# Reading an antibody interface on a DUF503 protein

The target is a DUF503 domain-containing protein from a Poribacteria bacterium: MVVGICTLYLVLPSGSSLKEKRQVVNSIRDRIKSRYNVSIAEVDNHNSIRQITIGIACVSNSLGHARKIMSNIIEFVGQNYIYETFDYEVEII

The starting binder is an antibody Fv: VH: DVQLQESGPSLVKPSQTLSLTCSVTGDSVGDGFSSWIRKFPGNRLEYMGYVLNPRKIYYNPSLKSRISITRDTSKNQYYLDLNSVTTEDTATYYCANGNPYYWGQGTLVTVSA VL: DIVLTQSPATLSVTPGNSVSLSCRASQSVQGFLHWYQQKSHESPRLLIKAATTLVSGIPSRFSGSGSGTDFTLSINSVETEDFGMYFCQQGGSRPYTFGGGTKLEIK

Here is the predicted structure of the unmutated complex.
């Protein structure tokens, strides 16, 4: 049994509001949960207007499957949201 | 509009520490990635590292024992310290914000005896 | 580290003609591929972000395409102000890396 862990780091464009951040966070969470069997939440920087830190976890019996799920999520977020900066970390334990 | 400006010495001797300052206007240095990038003679670019917040700092492994990137939010500045330089560290140094969307003008640093 | 290979190293073109510049990654960069123009004595200017998105203020003659490992910057009807260096950069996997560049020069 392996656990895939992905942390996403987004920085929204200058001039963003807290309302806009909440909309982005909610959209990411809802769309990822509807497409993938993962646990997902904002895990840091809740008071930041521009910084978003999202944690994602999955359970799998395969390193390859866990990596593929995380790669698909990363690509999906990177292609479907407006941001100034995007980074991520993936860890399989 | 975000503007970044590098400042510091243009000549550094081998074995010394190269220290540069990036002054940021039009945005808060604490809100985004504070990055350094360098361009060597011959147009090769190297991403050196970033600070996003105190818990998220990244240095290129090729530099990690020599590099430090720090910020002073009260001055809206961030800094590069590169220790134990050699002539191979001769490059144009850029500060950058974003990934990286906004670049400073660049400052040439020559490492020479 | 992800190696980005740009080709050709130098591209000579008569203004008015169209060109395509190639960037090939050693492994997938998941669409986090950016294109910059750098003219002599200037800082890099972002043209295309995330493989295909034209940055505001950049002329529509610039376009980007590709996914995975193979990416193309296209310039339709090159103008004299377009000559200079072009770099690709991947921003999806640390360390972020840059291609070696393509010099676009007048024929």
């Amino acid at each position: 049994m392996v656990v895939g862990i992905c942390t996403l780091y987004l920085v929204l464009p200058s001039g963003s509001s807290l309302k806009e951040k909440r909309q982005v966070v909610n959209s990411i969470r809802d769309r990822i949960k509807s497409r993938y069997n993962v646990s997902i939440a904002e895990v840091d920087n809740h008071n930041s207007i521009r910084q978003i830190t999202i944690g994602i976890a999955c359970v799998s019996n395969s390193l390859g499957h866990a990596r593929k799920i995380m790669s698909n999520i990363i690509e999906f977020v990177g292609q479907n949201y407006i941001y100034e900066t995007f980074d991520y970390e993936v860890e399989i334990i | 509009d975000v503007q970044l400006q590098e400042s510091g010495p243009s000549l550094v001797k081998p074995s010394q520490t190269l220290s540069l300052t990036c002054s940021v206007t039009g945005d808060s240095v604490g809100d985004g990635f504070s990055s350094w990038i360098r361009k060597f003679p011959g147009n090769r670019l190297e991403y050196m590292g970033y600070v996003l917040n105190p818990r998220k700092i990244y240095y290129n492994p090729s530099l990690k024992s020599r590099i430090s990137i720090t910020r002073d939010t009260s001055k809206n500045q961030y800094y590069l310290d590169l220790n134990s330089v050699t002539t191979e560290d001769t490059a144009t140094y850029y500060c950058a914000n974003g990934n990286p969307y906004y670049w400073g003008q660049g400052t040439l640093v020559t490492v020479s005896a | 580290d992800i190696v980005l290979t740009q080709s050709p190293a130098t591209l000579s073109v008569t203004p008015g003609n169209s060109v395509s510049l190639s960037c090939r990654a050693s492994q997938s960069v998941q669409g986090f591929l950016h294109w910059y123009q750098q003219k002599s004595h200037e800082s890099p200017r972002l043209l295309i972000k995330a493989a295909t998105t034209l940055v505001s203020g950049i002329p529509s003659r610039f376009s980007g395409s590709g996914s995975g490992t193979d990416f193309t910057l296209s310039i339709n009807s090159v103008e004299t102000e377009d000559f200079g260096m072009y770099f690709c950069q991947q921003g999806g996997s640390r360390p972020y890396t840059f291609g070696g560049g393509t010099k676009l020069e007048i024929k």

The site spans a helix, from Ser71 to Gln79, and neighbouring strands and loops. VL CDR-L1 lies against the helix, VH reaches Tyr9, Arg50 and Gln51, and both chains meet the strand running from Glu84 to Glu89. Binder residues are labelled VH or VL and numbered sequentially along each chain; unlabelled residues are the target's. Every structure and binding outcome here is computed, not measured.

## 1. VL Phe32Asp

VL Phe32, in CDR-L1, rests against Ile74, Gly78 and Phe86. The mutant is predicted to be a far weaker binder than the starting design. It has no reliable pose, probably because a small carboxylate covers this hydrophobic patch poorly and is costly to bury.

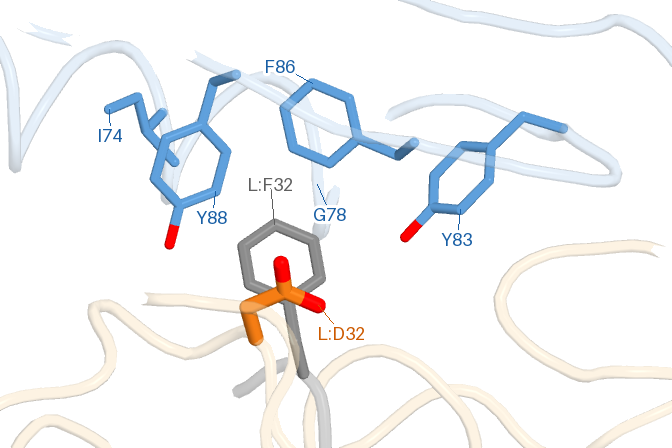
VL Phe32Asp near Ile74, Gly78 and Phe86, with the old side chain gray, the new one orange and target residues blue. These views use one predicted model apiece and draw its polar contacts as dashes; only those that persist from model to model count as bonds in the text.

## 2. VL Ser93Asn

VL Ser93, in CDR-L3, only grazes Tyr88. Introducing asparagine leaves predicted affinity about the same. It too just brushes the ring, suggesting a peripheral position, and the starting design remains the working design.

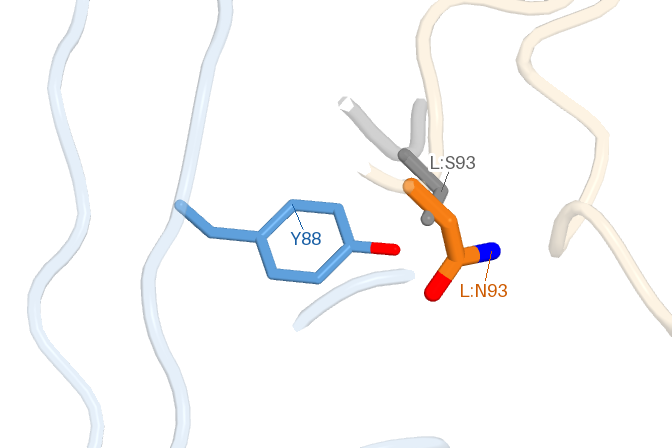
VL Ser93Asn beside Tyr88.

## 3. VL Phe32Lys

This mutation puts a positive charge in place of the ring lying on Ile74, Gly78 and Phe86. The mutant performs far worse in prediction, with no convincing pose. Since both charges fare badly, the patch probably needs nonpolar cover.

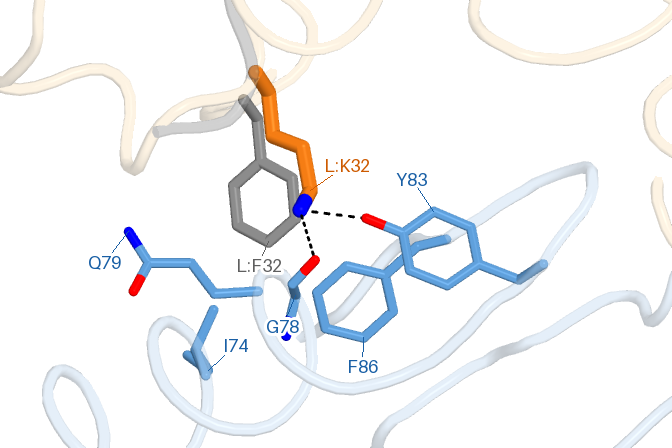
VL Phe32Lys near Ile74, Gly78 and Phe86.

## 4. VH Gly98Leu

VH Gly98, in CDR-H3, has only glancing contact with Glu84 and Thr85. Leucine makes the modelled binder no more or less sticky, and is not kept. It packs against Asp87, but losses elsewhere, including the VH Asp31 salt bridge to Arg50, may cancel the gain.

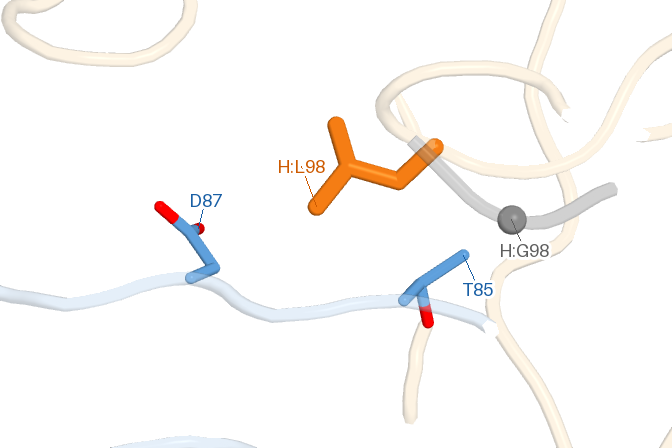
VH Gly98Leu near Thr85 and Asp87, with the old binder laid onto the new pose.

## 5. VH Tyr50Ile

VH Tyr50, in CDR-H2, hydrogen-bonds to Asp87. The mutant is the weaker predicted binder. Its pose is uncertain, but isoleucine has no hydroxyl to offer the carboxylate, which is a plausible cause.

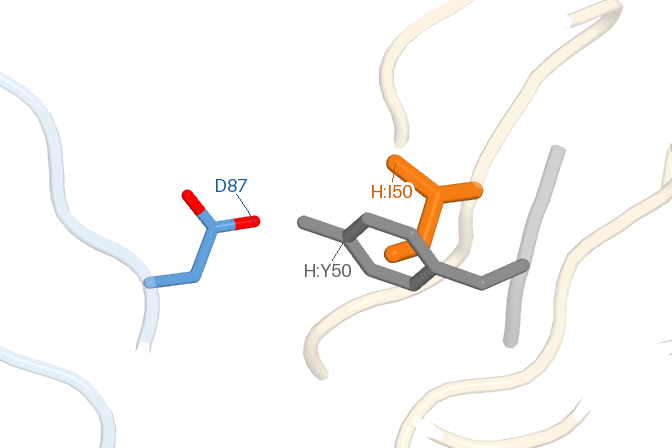
VH Tyr50Ile beside Asp87.

## 6. VL Gln30Leu

VL Gln30, in CDR-L1, leans on Ser71 and hydrogen-bonds to it and to Tyr88. Introducing leucine raises predicted affinity, and this becomes the working design. Leucine packs against Ser71 and Ile74. Covering the helix with a nonpolar group seems worth more than hydrogen bonds that water could also supply.

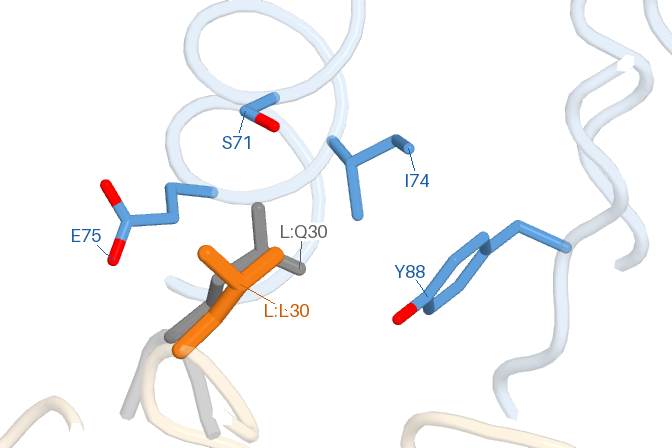
VL Gln30Leu among Ser71, Ile74, Glu75 and Tyr88.

## 7. VL Gly31Ile

Next along the loop, VL Gly31 scarcely reaches Glu75. The mutant is predicted to outperform the working design and replaces it. Isoleucine lies across Glu75, Gly78 and Gln79, apparently filling space that glycine leaves empty. Even polar residues offer aliphatic stems to pack against.

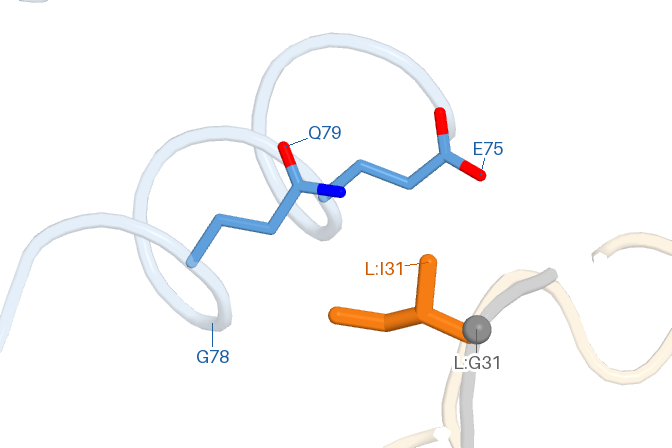
VL Gly31Ile against Glu75, Gly78 and Gln79.

## 8. VH Asn53Leu and Lys56Thr, VL Ile31Arg and Phe32Ile

In CDR-H2, VH Asn53 hydrogen-bonds to Gln51, while VH Lys56 touches Tyr9 and pairs with Glu89. Both VL residues cover the helix. Together the mutations make the binder far less sticky in prediction, leaving no dependable pose. Polar bonds and helix packing are disturbed at once, so no single mutation can be blamed.

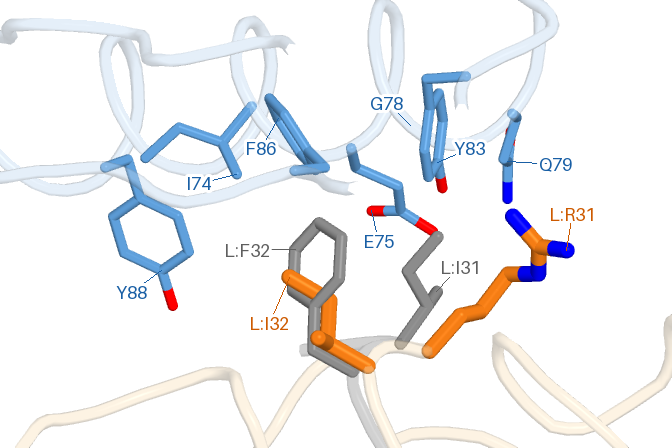
VL Phe32Ile and Ile31Arg near Ile74, Glu75, Gly78, Gln79 and Phe86.

## 9. VH Leu52Lys and Arg55Lys, VL Ile31Ser

In CDR-H2, VH Leu52 sits on Tyr9 and Gln51, and VH Arg55 pairs with Asp44; VL Ile31 lies on the helix. This mutant is expected to bind far more weakly. No clear pose emerges. Trading two hydrophobic side chains for polar ones may be responsible, though the changes are not separated.

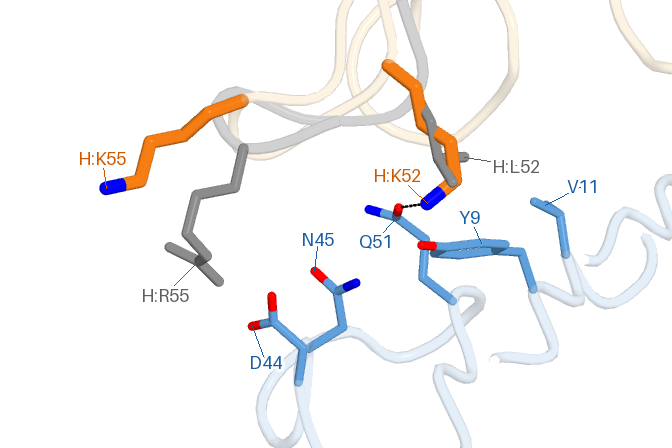
VH Leu52Lys and Arg55Lys near Tyr9, Asp44 and Gln51.

## 10. VL Gly92Asp

VL Gly92, in CDR-L3, hydrogen-bonds to Tyr88 through its backbone. Introducing aspartate lowers predicted affinity, even though it both packs against and hydrogen-bonds to Tyr88. The contacts do not explain this; perhaps the loop needs glycine's flexibility, or the acidic strand disfavours another negative charge.

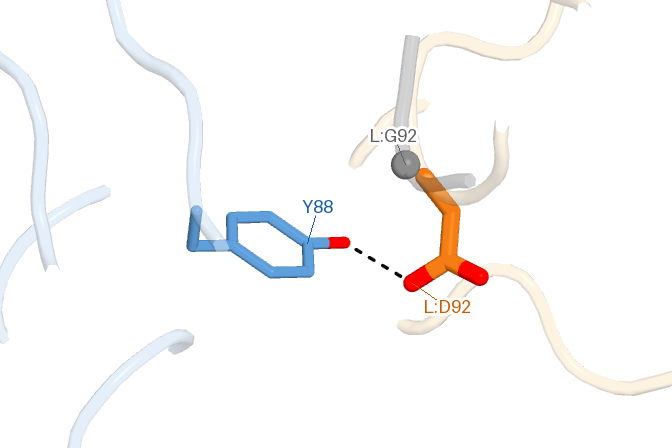
VL Gly92Asp beside Tyr88.

## 11. VH Gly32Ile, Tyr50Gly and Leu52Val, VL Tyr96Phe

VH Gly32, in CDR-H1, skims Arg50, Gln51 and Glu84, and VH Leu52 rests on Tyr9 and Gln51. VH Tyr50 and, from CDR-L3, VL Tyr96 each hydrogen-bond to Asp87. The mutant performs far worse in the model. None of the new residues makes substantial contact, and neighbouring bonds to Gln51 disappear. Removing both hydroxyls from Asp87 probably contributes.

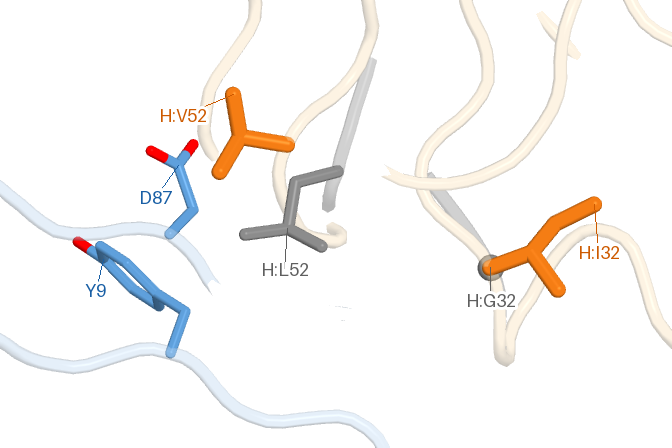
VH Leu52Val and Gly32Ile with Tyr9 and Asp87, the old binder laid onto the new pose.

## 12. VH Leu52Asn, VL Phe32Tyr and Gly92Tyr

VH Leu52 covers Tyr9 and Gln51, VL Phe32 now touches Tyr88 as well as its original patch, and the VL Gly92 backbone bonds to Tyr88. These mutations render the binder far less sticky by prediction, with no trustworthy pose. Added polarity at packing sites or crowding near Tyr88 could each be the cause.

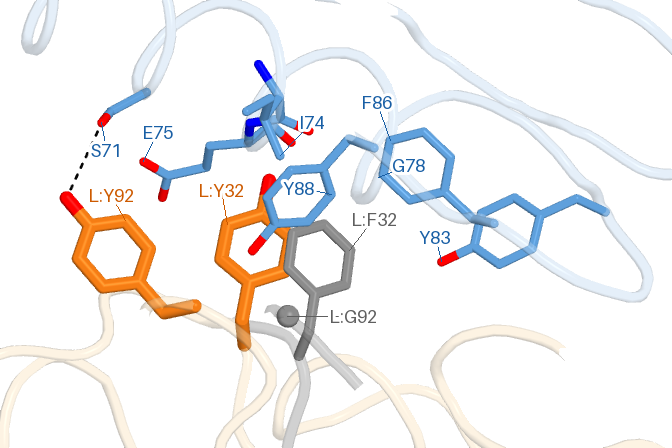
VL Phe32Tyr and Gly92Tyr near Ile74, Gly78, Phe86 and Tyr88.

## 13. VL Leu30Val

In the working design, VL Leu30 spans Ser71, Ile74 and Glu75. The valine mutant is a far weaker predicted binder. It packs only on Glu75, and VH Asn99 loses its main-chain hydrogen bond with Phe86. Hydrophobicity alone seems insufficient: the shorter, β-branched side chain lacks leucine's reach.

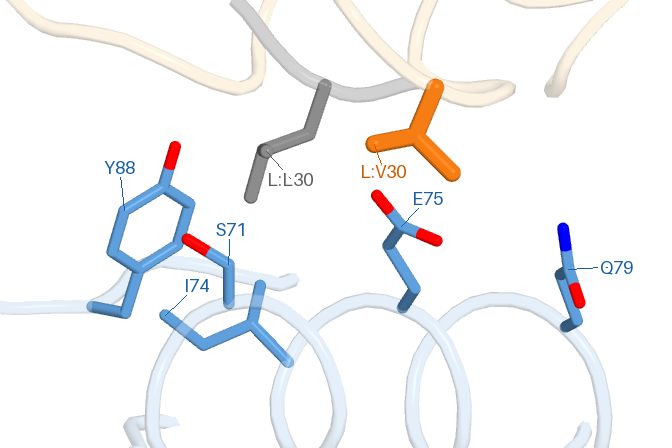
VL Leu30Val near Ser71, Ile74 and Glu75.

## 14. VH Gly98Leu, VL Ile31Asp and Arg94Ser

VH Gly98 lies at the edge of Glu84 and Thr85, VL Ile31 covers the helix, and VL Arg94, in CDR-L3, forms salt bridges with Asp87 and Glu89. Introducing the three mutations sharply lowers predicted affinity and leaves the pose unresolved. VH Gly98Leu was neutral in the starting design, so suspicion falls on placing an acid beside Glu75 and removing the salt bridges.

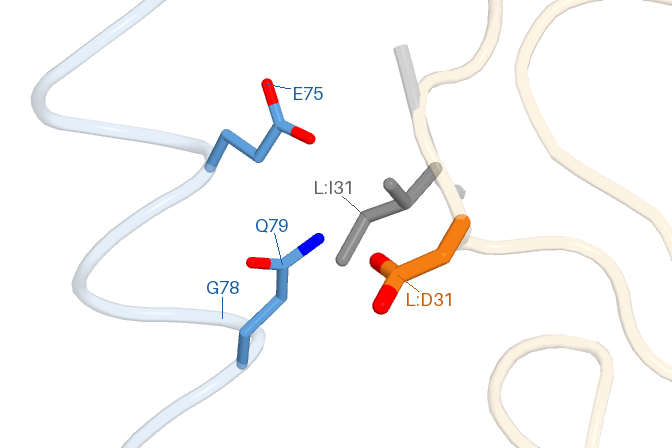
VL Ile31Asp near Glu75, Gly78 and Gln79.

## 15. VH Leu52Phe, Asn53Thr and Asn99Lys, VL Leu30Val

VH Leu52 and VH Asn53 both engage Gln51, VH Asn99 in CDR-H3 hydrogen-bonds to Thr85 and Phe86, and VL Leu30 lies on the helix. The mutant is predicted to perform far worse. VH Phe52 adds contact with Val11 and VH Lys99 pairs with Asp87, but VH Thr53 loses the Gln51 bond and VL Val30 again reaches only Glu75. That valine alone was very costly, so the other mutations are hard to judge.

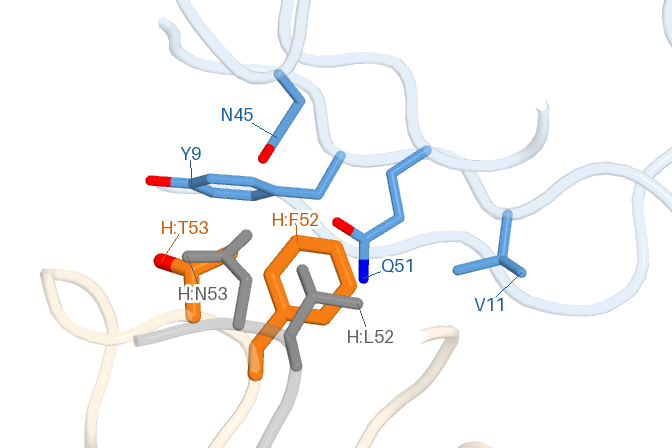
VH Leu52Phe and Asn53Thr near Tyr9, Val11, Asn45 and Gln51.

## 16. VH Gly30Lys, VL Gly91Ser and Arg94Lys

VH Gly30, in CDR-H1, now only brushes Gln51, as VL Gly91 in CDR-L3 does Asp87; VL Arg94 bridges Asp87 and Glu89. The mutations make the modelled binder stickier, and all enter the working design. VH Lys30 bonds to Gln51 through its backbone, VL Ser91 grazes Tyr88, and VL Lys94 keeps the Asp87 bridge but not the one to Glu89. These mixed changes do not reveal the source of the gain.

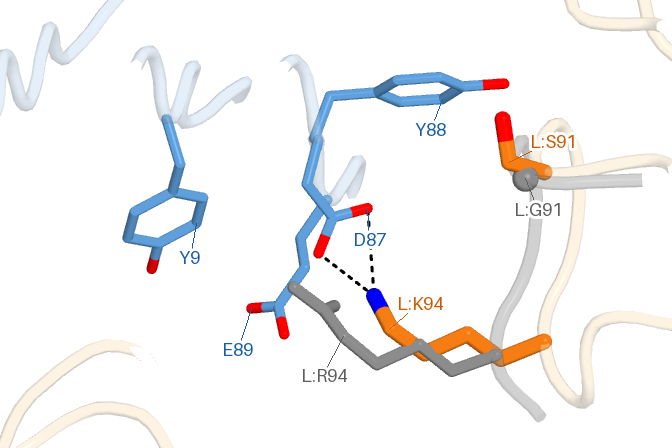
VL Arg94Lys and Gly91Ser near Asp87, Tyr88 and Glu89.

## 17. VH Phe33Leu, Lys56Arg, Tyr58Ile and Tyr101Gly

VH Phe33, in CDR-H1, rests on Thr85, and VH Lys56 touches Tyr9 and pairs with Glu89. VH Tyr58 and VH Tyr101 have no lasting target contact. The mutant is the stronger predicted binder and is carried forward.

VH Leu33 stays on Thr85, while VH Ile58 and VH Gly101 remain out of contact. VH Arg56 keeps Tyr9, bridges both Asp87 and Glu89, and bonds to the Tyr88 backbone, as VL Lys94 now does too. The broad guanidinium group may help offset lost CDR-H3 bonds to Glu84 and Phe86, but it is not tested alone.

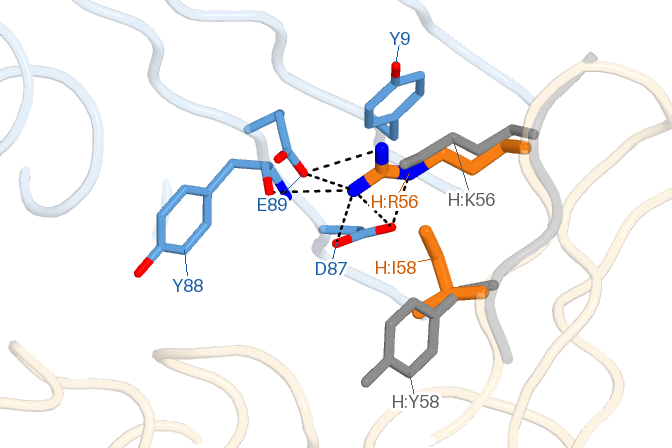
VH Lys56Arg and Tyr58Ile with Tyr9, Asp87, Tyr88 and Glu89.

## What the target wants

The best design combines the mutations from mutants 6, 7, 16 and 17. It has a confidently modelled interface and is predicted to bind far better than the start.

Its sequence is: VH: DVQLQESGPSLVKPSQTLSLTCSVTGDSVKDGLSSWIRKFPGNRLEYMGYVLNPRRIIYNPSLKSRISITRDTSKNQYYLDLNSVTTEDTATYYCANGNPGYWGQGTLVTVSA VL: DIVLTQSPATLSVTPGNSVSLSCRASQSVLIFLHWYQQKSHESPRLLIKAATTLVSGIPSRFSGSGSGTDFTLSINSVETEDFGMYFCQQSGSKPYTFGGGTKLEIK

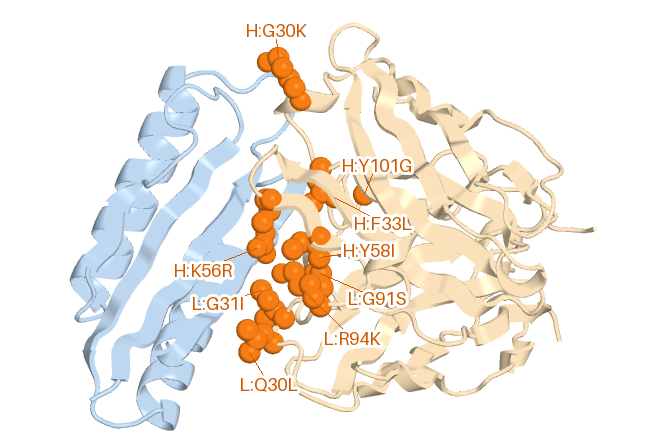
The final complex, with the target pale blue, the binder pale orange and side chains that differ from the start as orange spheres.

The predictions most clearly favour hydrophobic cover from CDR-L1 over the helix and adjoining Phe86: leucine at VL 30, isoleucine at VL 31 and phenylalanine at VL 32. They disfavour shortening VL 30 to valine or putting either charge at VL 32.

At Asp87 and Glu89, they favour hydrogen-bond donors and positive charge: tyrosine at VH 50 and VL 96, arginine at VH 56 and a basic residue at VL 94. Of these, only VH 50 is tested alone. Nearby, VL 92 does better as glycine than as aspartate.

The best model also retains VH Leu52 on Tyr9, VH Asn53 on Gln51, VH Arg55 on Asp44 and VH Asn99 along the strand. They change only in combinations, all unfavourable, so keeping them is prudent but less firmly supported.